# Reshaping a nanobody against a YbaB/EbfC protein

The target is a YbaB/EbfC family nucleoid-associated protein from Microbacterium.

Target sequence: MSGPGDSSGVPQPTRERLALREAQYAAARARGEEILAAQRAMDAARGTASSYLGEVTATVSARGLLTDLQITPRGAALGPRVLGRLVSTTIREALLDLEGNLIAAVDETGHSEASAALVAEVTGGLRGPLAALDDTDAARQQ

Starting nanobody, numbered sequentially rather than by an antibody scheme: QVQLVESGGGLVQAGGSLRLSCAASGSIISLNAVGWYRQAPGKQRELVAAIVGDDITMYADSVKGRFTLSRDNAKNTVYLQMNSLKPEDTAVYYCNVKRGGEYWGQGTQVTVSS

Structure prediction before any mutation:
């Protein structure tokens, strides 16, 4: 004995089509919520780095913008040329830290391809400057 | 991937000299930011000296005037020249490279006899 159709009088194939549509909407909502959670986690990410004796400490936002730069009296005493290079190096280290933190945010929020694609897009803007760190340093030493 | 190799340690009398080397092997990585740390038995690892680029050098007060950092860009190697060594300098010396994180060598023993 097959199960009854819907008591509402709606034919069985129509009820199945409506249930499929509802499942599709629920899946779409779940995907959207996952993406939003990943975006919030990535927006909260920061990068930070310090020089060897703490002369310079840099903090960058989730978008790679410098938001804090602390220089100690020892750092200031290095003179403008030396200090400038140390600041540049420290900011680059903070951006590398940010990249790692953005990747970690995806691992914490989900495993979907949509979350991974979002992280790849955001970190892609950092790839050029960060990849050039190795090449630029080698070129400077020539 | 990246392997840091320290060399140049050994046994030396007080007042003597040693030159430590730090070189990278494996992948192509610049030794732009290099720190030397040391750890004596029962003590915490401490920063001794650091070099960034060609001429940004920093030294712990206990070694200023006795230790000198330099680099050979052609060999991608950083040197720590240690002069006027004291028994208190006895420790394992480690190379550290900052490049998006920290890389550490295995260490080289320096022993200064009185």
């Amino acid at each position: 004995m097959s199960g009854p159709g819907d008591s509402s009088g709606v034919p069985q194939p129509t009820r199945e089509r409506l249930a499929l549509r509802e499942a599709q909407y629920a899946a779409a909502r779940a995907r959207g919520e996952e993406i939003l959670a990943a975006q919030r986690a990535m927006d909260a990410a920061r990068g930070t780095a310090s020089s060897y004796l703490g002369e310079v400490t840099a903090t960058v936002s989730a978008r790679g913008l410098l938001t804090d730069l602390q220089i100690t009296p020892r750092g200031a005493a290095l003179g403008p040329r030396v200090l400038g290079r140390l600041v540049s190096t420290t900011i680059r280290e903070a951006l590398l830290d940010l990249e790692g933190n953005l990747i970690a945010a995806v691992d914490e929020t989900g495993h979907s391809e949509a979350s991974a694609a979002l992280v790849a897009e955001v970190t892609g803007g950092l790839r050029g400057p960060l990849a050039a760190l190795d090449d630029t340093d080698a070129a400077r030493q020539q | 991937q990246v392997q840091l190799v320290e060399s140049g340690g050994g046994l030396v009398q007080a007042g003597g000299s040693l030159r430590l080397s730090c070189a990278a092997s494996g992948s192509i990585i610049s030794l732009n930011a290099v720190g030397w740390y040391r750890q004596a038995p029962g003590k915490q690892r401490e920063l001794v000296a650091a070099i960034v680029g060609d001429d940004i050098t920093m030294y712990a007060d206990s070694v200023k005037g006795r230790f000198t950092l330099s680099r050979d860009n052609a060999k991608n190697t950083v040197y720590l020249q240690m002069n006027s060594l004291k028994p208190e300098d006895t420790a394992v010396y480690y190379c550290n490279v900052k490049r998006g994180g920290e890389y550490w060598g295995q260490g080289t023993q320096v022993t200064v006899s009185s």

Every structure and binding outcome here is a computed prediction, not a measurement.

## K98R and G100I

Is the CDR3 pair K98R and G100I deleterious to binding?

Result: Yes, it is predicted to be deleterious.

In the starting nanobody, K98 rests against target Y52 and the backbone of G100 hydrogen-bonds to target E93. The mutant cannot be placed reliably, so its contacts offer no explanation. The starting design remains the incumbent, the best so far.

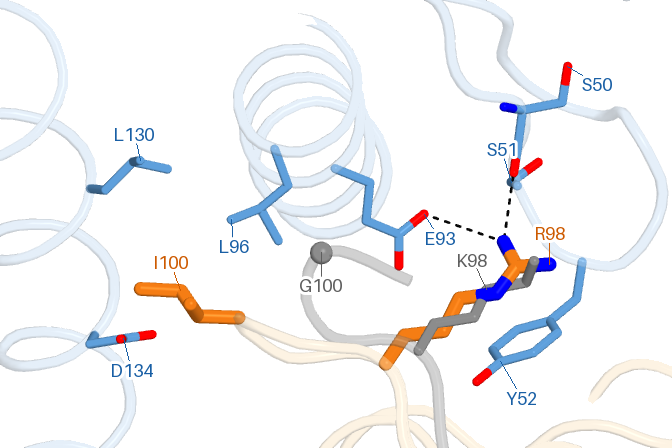
K98R and G100I near target Y52 and E93, with old side chains in gray, new ones in orange and target residues in blue. Only one of the repeated predictions is pictured each time, with dashes for its possible hydrogen bonds; the description keeps to bonds found in a majority of the models.

## K98R

Is K98R alone an upgrade over the incumbent?

Result: No, it's a predicted sideways move.

Arginine keeps the positive charge and the contact with target Y52, adding hydrogen bonds to the backbone of target S50 and S51. It is not retained, but its neutrality points to G100I, alone or in combination, as the earlier problem.

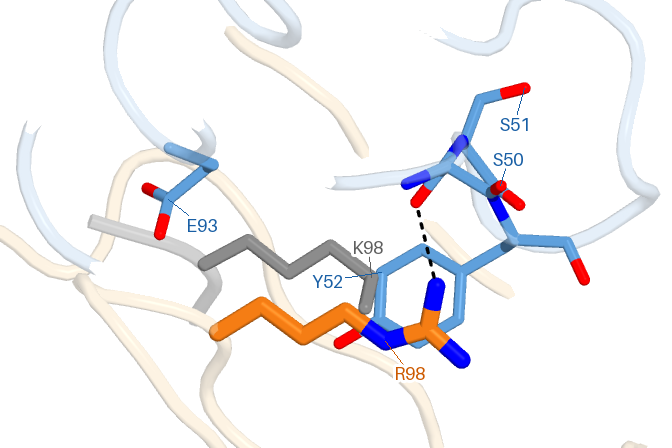
K98R beside target S50, S51 and Y52.

## M58R

What happens to binding when CDR2 carries M58R?

Result: Predicted binding stays level.

Like methionine, arginine lies against target L53. It adds a salt bridge to target E55 but also approaches the positive target R74, so attraction and repulsion may cancel. The incumbent stands.

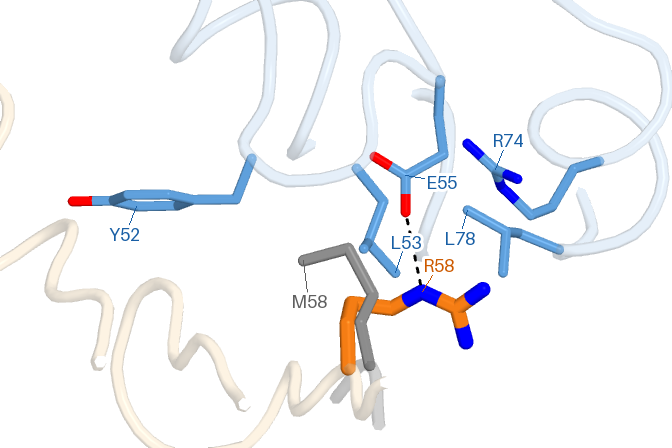
M58R among target L53, E55 and R74.

## V52Y

Is V52Y, in CDR2, deleterious to binding?

Result: No; it is predicted to be advantageous.

Valine touches target L86 and T89. Tyrosine preserves those contacts, reaches target S51 and Y52, and hydrogen-bonds to the latter's backbone. Its long, polar-tipped ring probably helps by spanning the target's helix and loop.

The nanobody also shifts: target E93 trades the backbone of binder R99 and G100 for binder N32 and A33. This mutant becomes the incumbent.

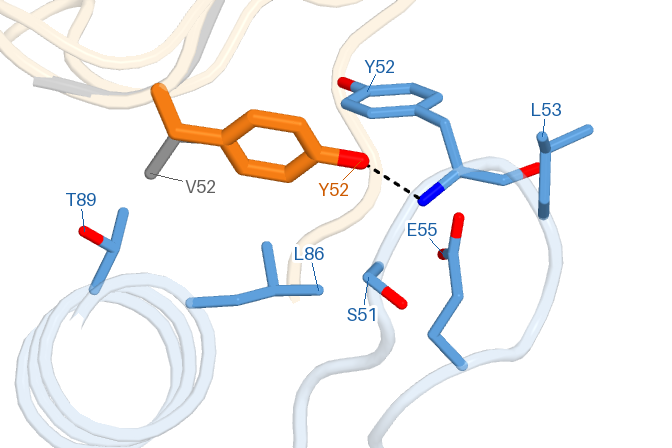
V52Y near target Y52, L86 and T89, with the old binder laid onto the new pose.

## Y52V and I56V

Are Y52V and I56V together an upgrade over the incumbent?

Result: No, they're a large predicted downgrade.

This mutant undoes the tyrosine and shortens CDR2's I56, which sits against target R85 and L86. No dependable pose emerges. Losing the ring probably contributes, though the share due to I56V is unknown.

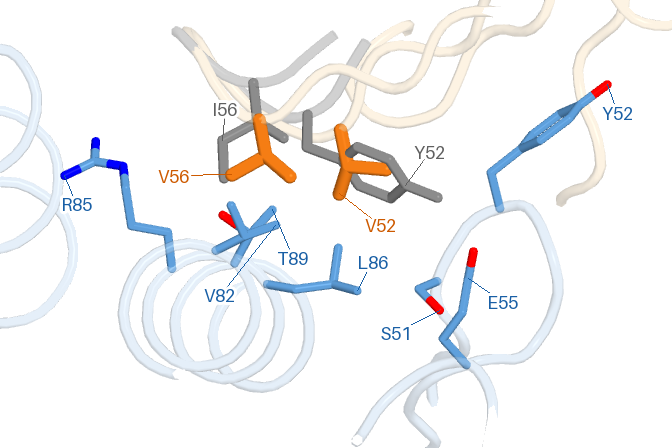
Y52V and I56V near target Y52, R85 and L86.

## G35D

What happens to binding when CDR1 carries G35D?

Result: Predicted binding deteriorates sharply.

The backbone of binder G35 hydrogen-bonds to target Y52. With aspartate, the nanobody's placement becomes uncertain. There may be no room for a side chain here, especially a charged one that is costly to bury.

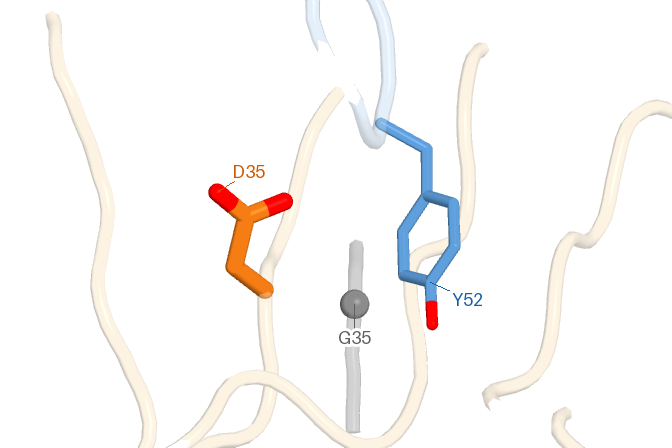
G35D beside target Y52.

## Y52D and K98R

Is Y52D combined with K98R deleterious to binding?

Result: Yes, the prediction is unfavorable.

Aspartate gains a salt bridge to target R85 but gives up the ring's contacts across helix and loop. Binder R98 engages target S50 and Y52, while binder G35 and N96 lose their backbone hydrogen bonds to target Y52. Given K98R's earlier neutrality, Y52D is the likelier cause.

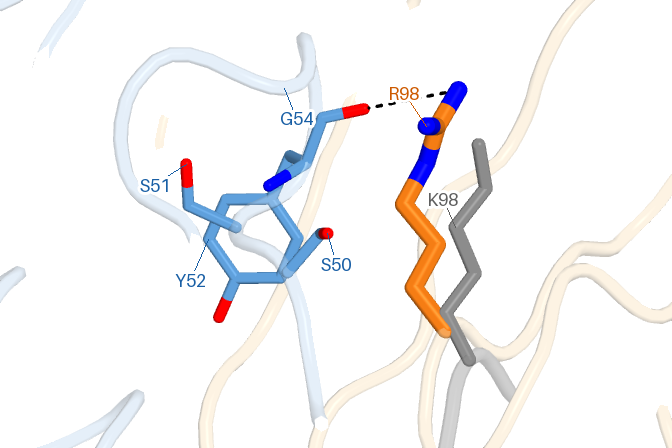
The K98R replacement near target S50, S51 and Y52.

## K98Y

Is K98Y an upgrade over the incumbent?

Result: No, it's a steep downgrade in predicted binding.

Binder K98 lies along target Y52 and hydrogen-bonds to it through its own backbone. The mutant yields no trustworthy arrangement. A rigid, uncharged ring may be a poor substitute where flexible, positive lysine and arginine both fit.

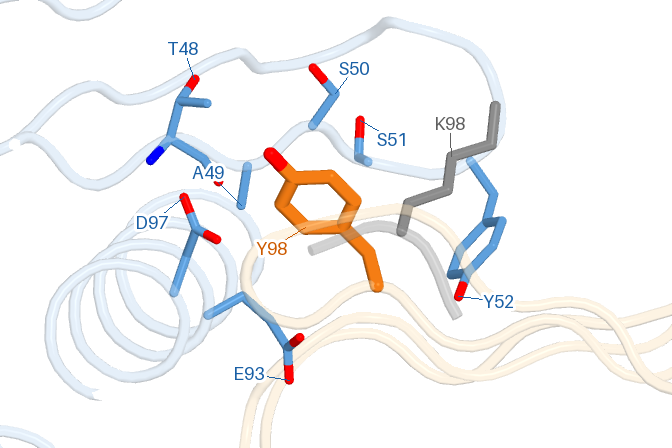
K98Y near target S50, Y52 and E93, with the mutant laid onto the earlier pose.

## I28T and Y52I

What happens to binding when the nanobody carries I28T and Y52I?

Result: Binding is expected to deteriorate badly.

Binder I28, in CDR1, has no lasting contact with the target, whereas binder Y52 is central. Isoleucine lacks tyrosine's reach and hydroxyl, making Y52I the stronger suspect, but the replacements are not separated and the mutant's pose is unresolved.

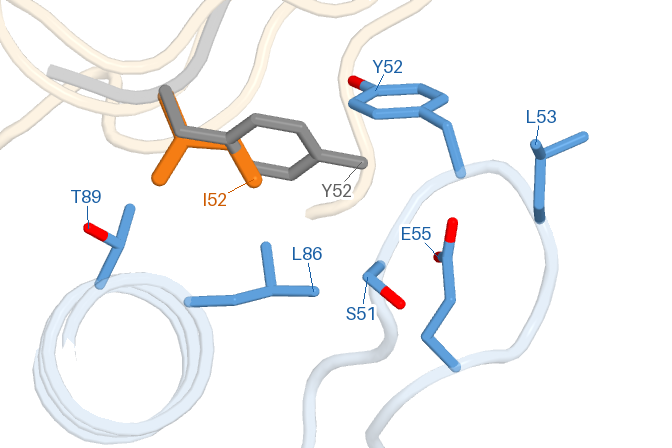
Y52I near target Y52, L86 and T89, with the mutant laid onto the earlier pose.

## N32D and N96Y

Is the pair N32D and N96Y deleterious to binding?

Result: Yes, it is predicted to be severely deleterious.

CDR1's N32 hydrogen-bonds to target E93, and CDR3's N96 nestles against target Y52. Aspartate could repel the glutamate, and the added ring could crowd the target's tyrosine. Without a reliable structure, either or both may be responsible.

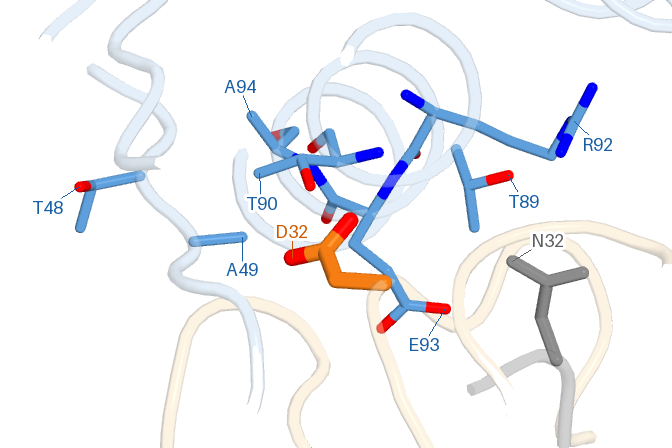
N32D near target R92 and E93, with the mutant laid onto the earlier pose.

## A33P

Is A33P, in CDR1, an upgrade over the incumbent?

Result: Yes, it's a predicted upgrade.

Proline retains alanine's backbone hydrogen bond to target Y52, releases target E93, and settles against target Y52 and T89. Its ring may fill space while stiffening the loop. Elsewhere, binder D54 gains a salt bridge to target R85, and target E93 switches from binder N32 to the backbone of binder R99. A33P joins V52Y in the incumbent.

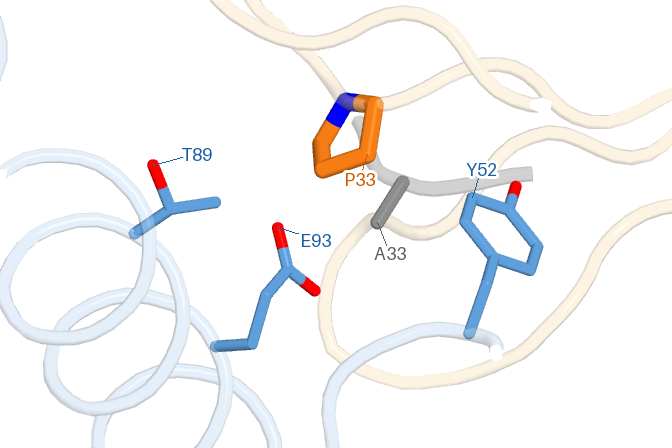
A33P beside target Y52, T89 and E93.

## N32E

What happens to binding when the nanobody carries N32E?

Result: Predicted binding deteriorates.

Binder N32 now hydrogen-bonds to target R92. Glutamate might seem a natural partner for arginine, yet it only grazes target R85, R92 and Q141, and binder D54 loses its salt bridge. The longer acidic side chain may fit this spot poorly.

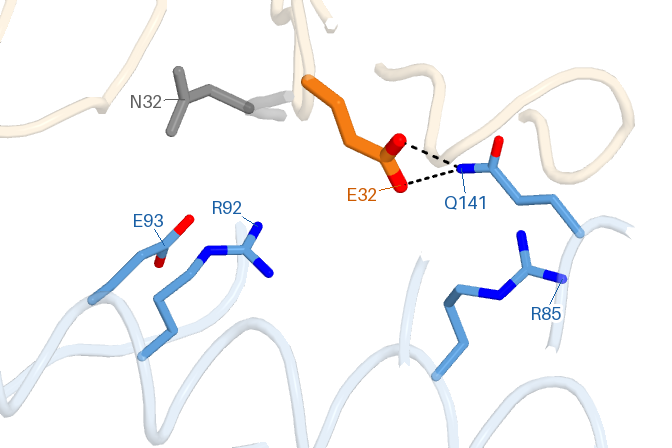
N32E near target R85, R92 and Q141.

## K98R on the A33P background

Is K98R deleterious to binding in this setting?

Result: No, it is predicted to be neutral.

Lysine already touches target Y52 and hydrogen-bonds to the backbone of target S50. Arginine extends that bonding to target S51 without evident benefit, so the incumbent is unchanged.

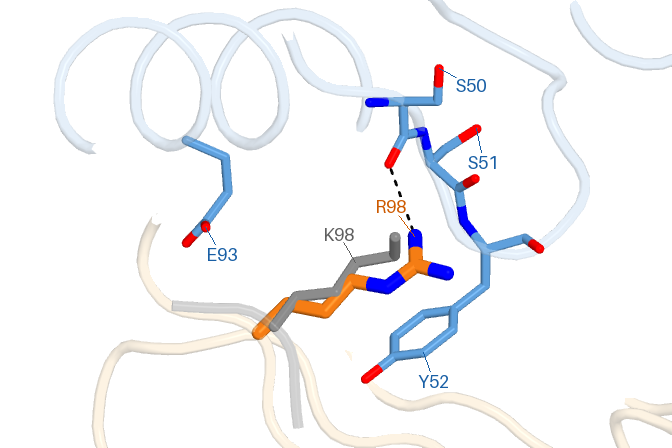
K98R alongside target S50, S51 and Y52.

## K98R and G100I on the A33P background

Are K98R and G100I an upgrade over the present incumbent?

Result: No, they're a major predicted downgrade.

The mutant has no well-defined placement. Since K98R alone is neutral on this same background, adding G100I appears to do the damage. Glycine may permit the CDR3 shape that presents its backbone to target E93, a shape branched isoleucine could resist.

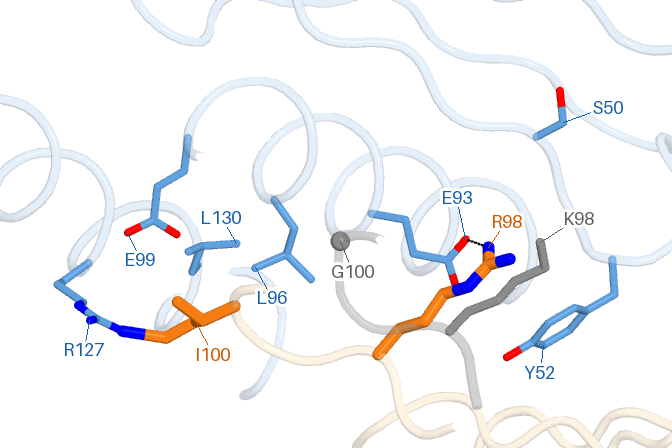
K98R and G100I near target Y52, E93 and L96.

## D54W and V97F

What happens to binding with D54W in CDR2 and V97F in CDR3?

Result: Binding is expected to stay level.

Tryptophan exchanges aspartate's contacts with target R85 and R140 for target D137 and Q141. Binder D55 takes over the salt bridge to target R85, perhaps compensating. Phenylalanine, like valine, only brushes target Y52. Neither replacement is kept.

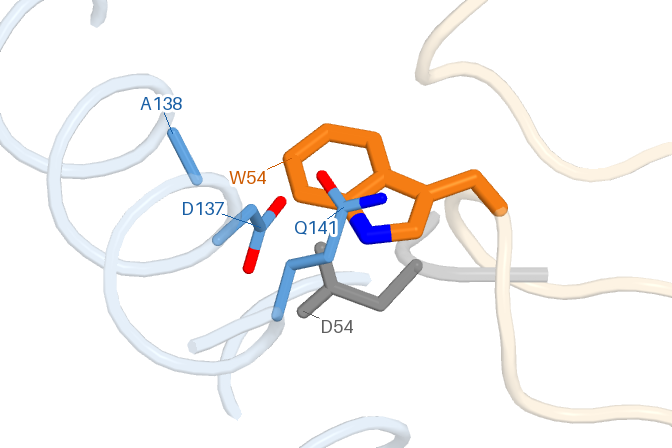
D54W near target D137 and Q141, with the old binder laid onto the new pose.

## M58R and K98R

Is M58R combined with K98R deleterious to binding?

Result: No; the pair is predicted to be advantageous.

Binder M58 now lies against target L78 and L86. Arginine instead touches target L53 and L78 and forms a salt bridge with target E55. It still approaches target R74, but binder D61 now pairs with that residue, possibly easing the repulsion. Binder R98 preserves lysine's contacts.

K98R alone is neutral here, and M58R has been tried alone only on the starting design, so the gain could reflect either the pairing or the changed background. Both replacements enter the incumbent.

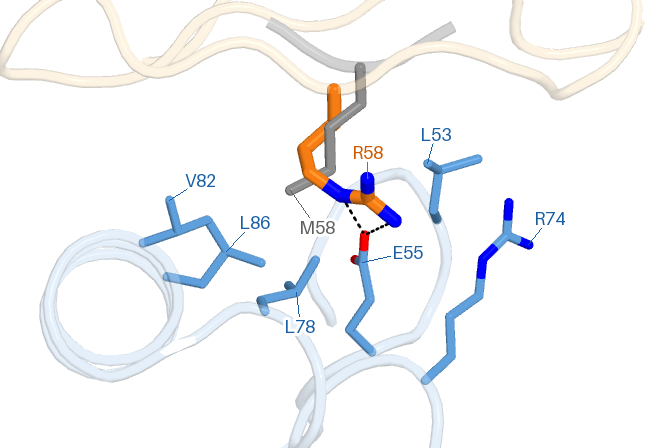
M58R among target L53, E55, R74 and L78.

## V97D

Is V97D an upgrade over the incumbent?

Result: No, it's a predicted downgrade.

Valine only skims target Y52, and aspartate makes no persistent contact. However, binder N96 loses its hydrogen bonding to target Y52, as does binder N32 to target R92. With phenylalanine tolerated earlier, this position may need a hydrophobic residue to support its neighbors. Valine stays.

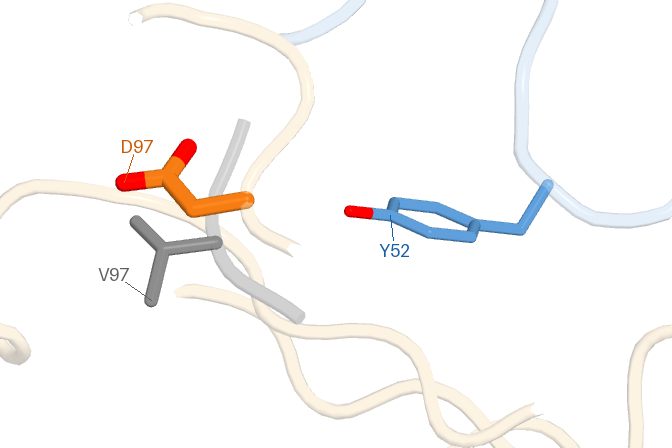
V97D near target Y52.

## The resulting nanobody

The best design carries A33P, V52Y, M58R and K98R. It is predicted to bind far better than the start, with moderate confidence in the modelled interface.

Final sequence: QVQLVESGGGLVQAGGSLRLSCAASGSIISLNPVGWYRQAPGKQRELVAAIYGDDITRYADSVKGRFTLSRDNAKNTVYLQMNSLKPEDTAVYYCNVRRGGEYWGQGTQVTVSS

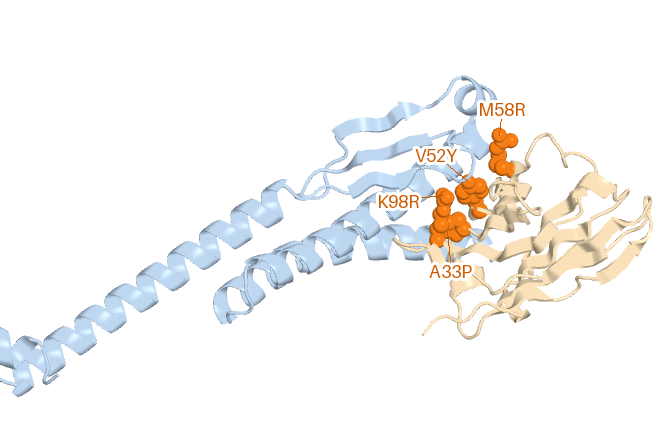
The final complex, with the target in pale blue, the binder in pale orange and side chains that differ from the start as orange spheres.

## What this target wants from a binder

The predictions favor a snug pocket around target Y52. Binder Y37, L47, A50, N96 and R98 line it, while the backbones of binder P33, G35 and N96 supply hydrogen bonds. The clearest individual gains come from tyrosine at binder position 52, spanning the target's loop and helix, and proline at 33.

Around that pocket, they favor matched charges: binder R58 with target E55, binder D61 with target R74, and a CDR2 aspartate with target R85. Arginine at 58 shows a benefit only alongside the other retained replacements. On the binder, they also favor glycine at 35 and 100, asparagine at 32, a hydrophobic residue at 97, and lysine or arginine at 98.

They disfavor acidic side chains at binder positions 32, 35 and 97, and tyrosine at 98. Less directly, the double mutants argue against smaller residues at 52 and added bulk at 96 or 100. An extra hydrogen bond or salt bridge does not by itself improve predicted binding, particularly if the grip on target Y52 loosens.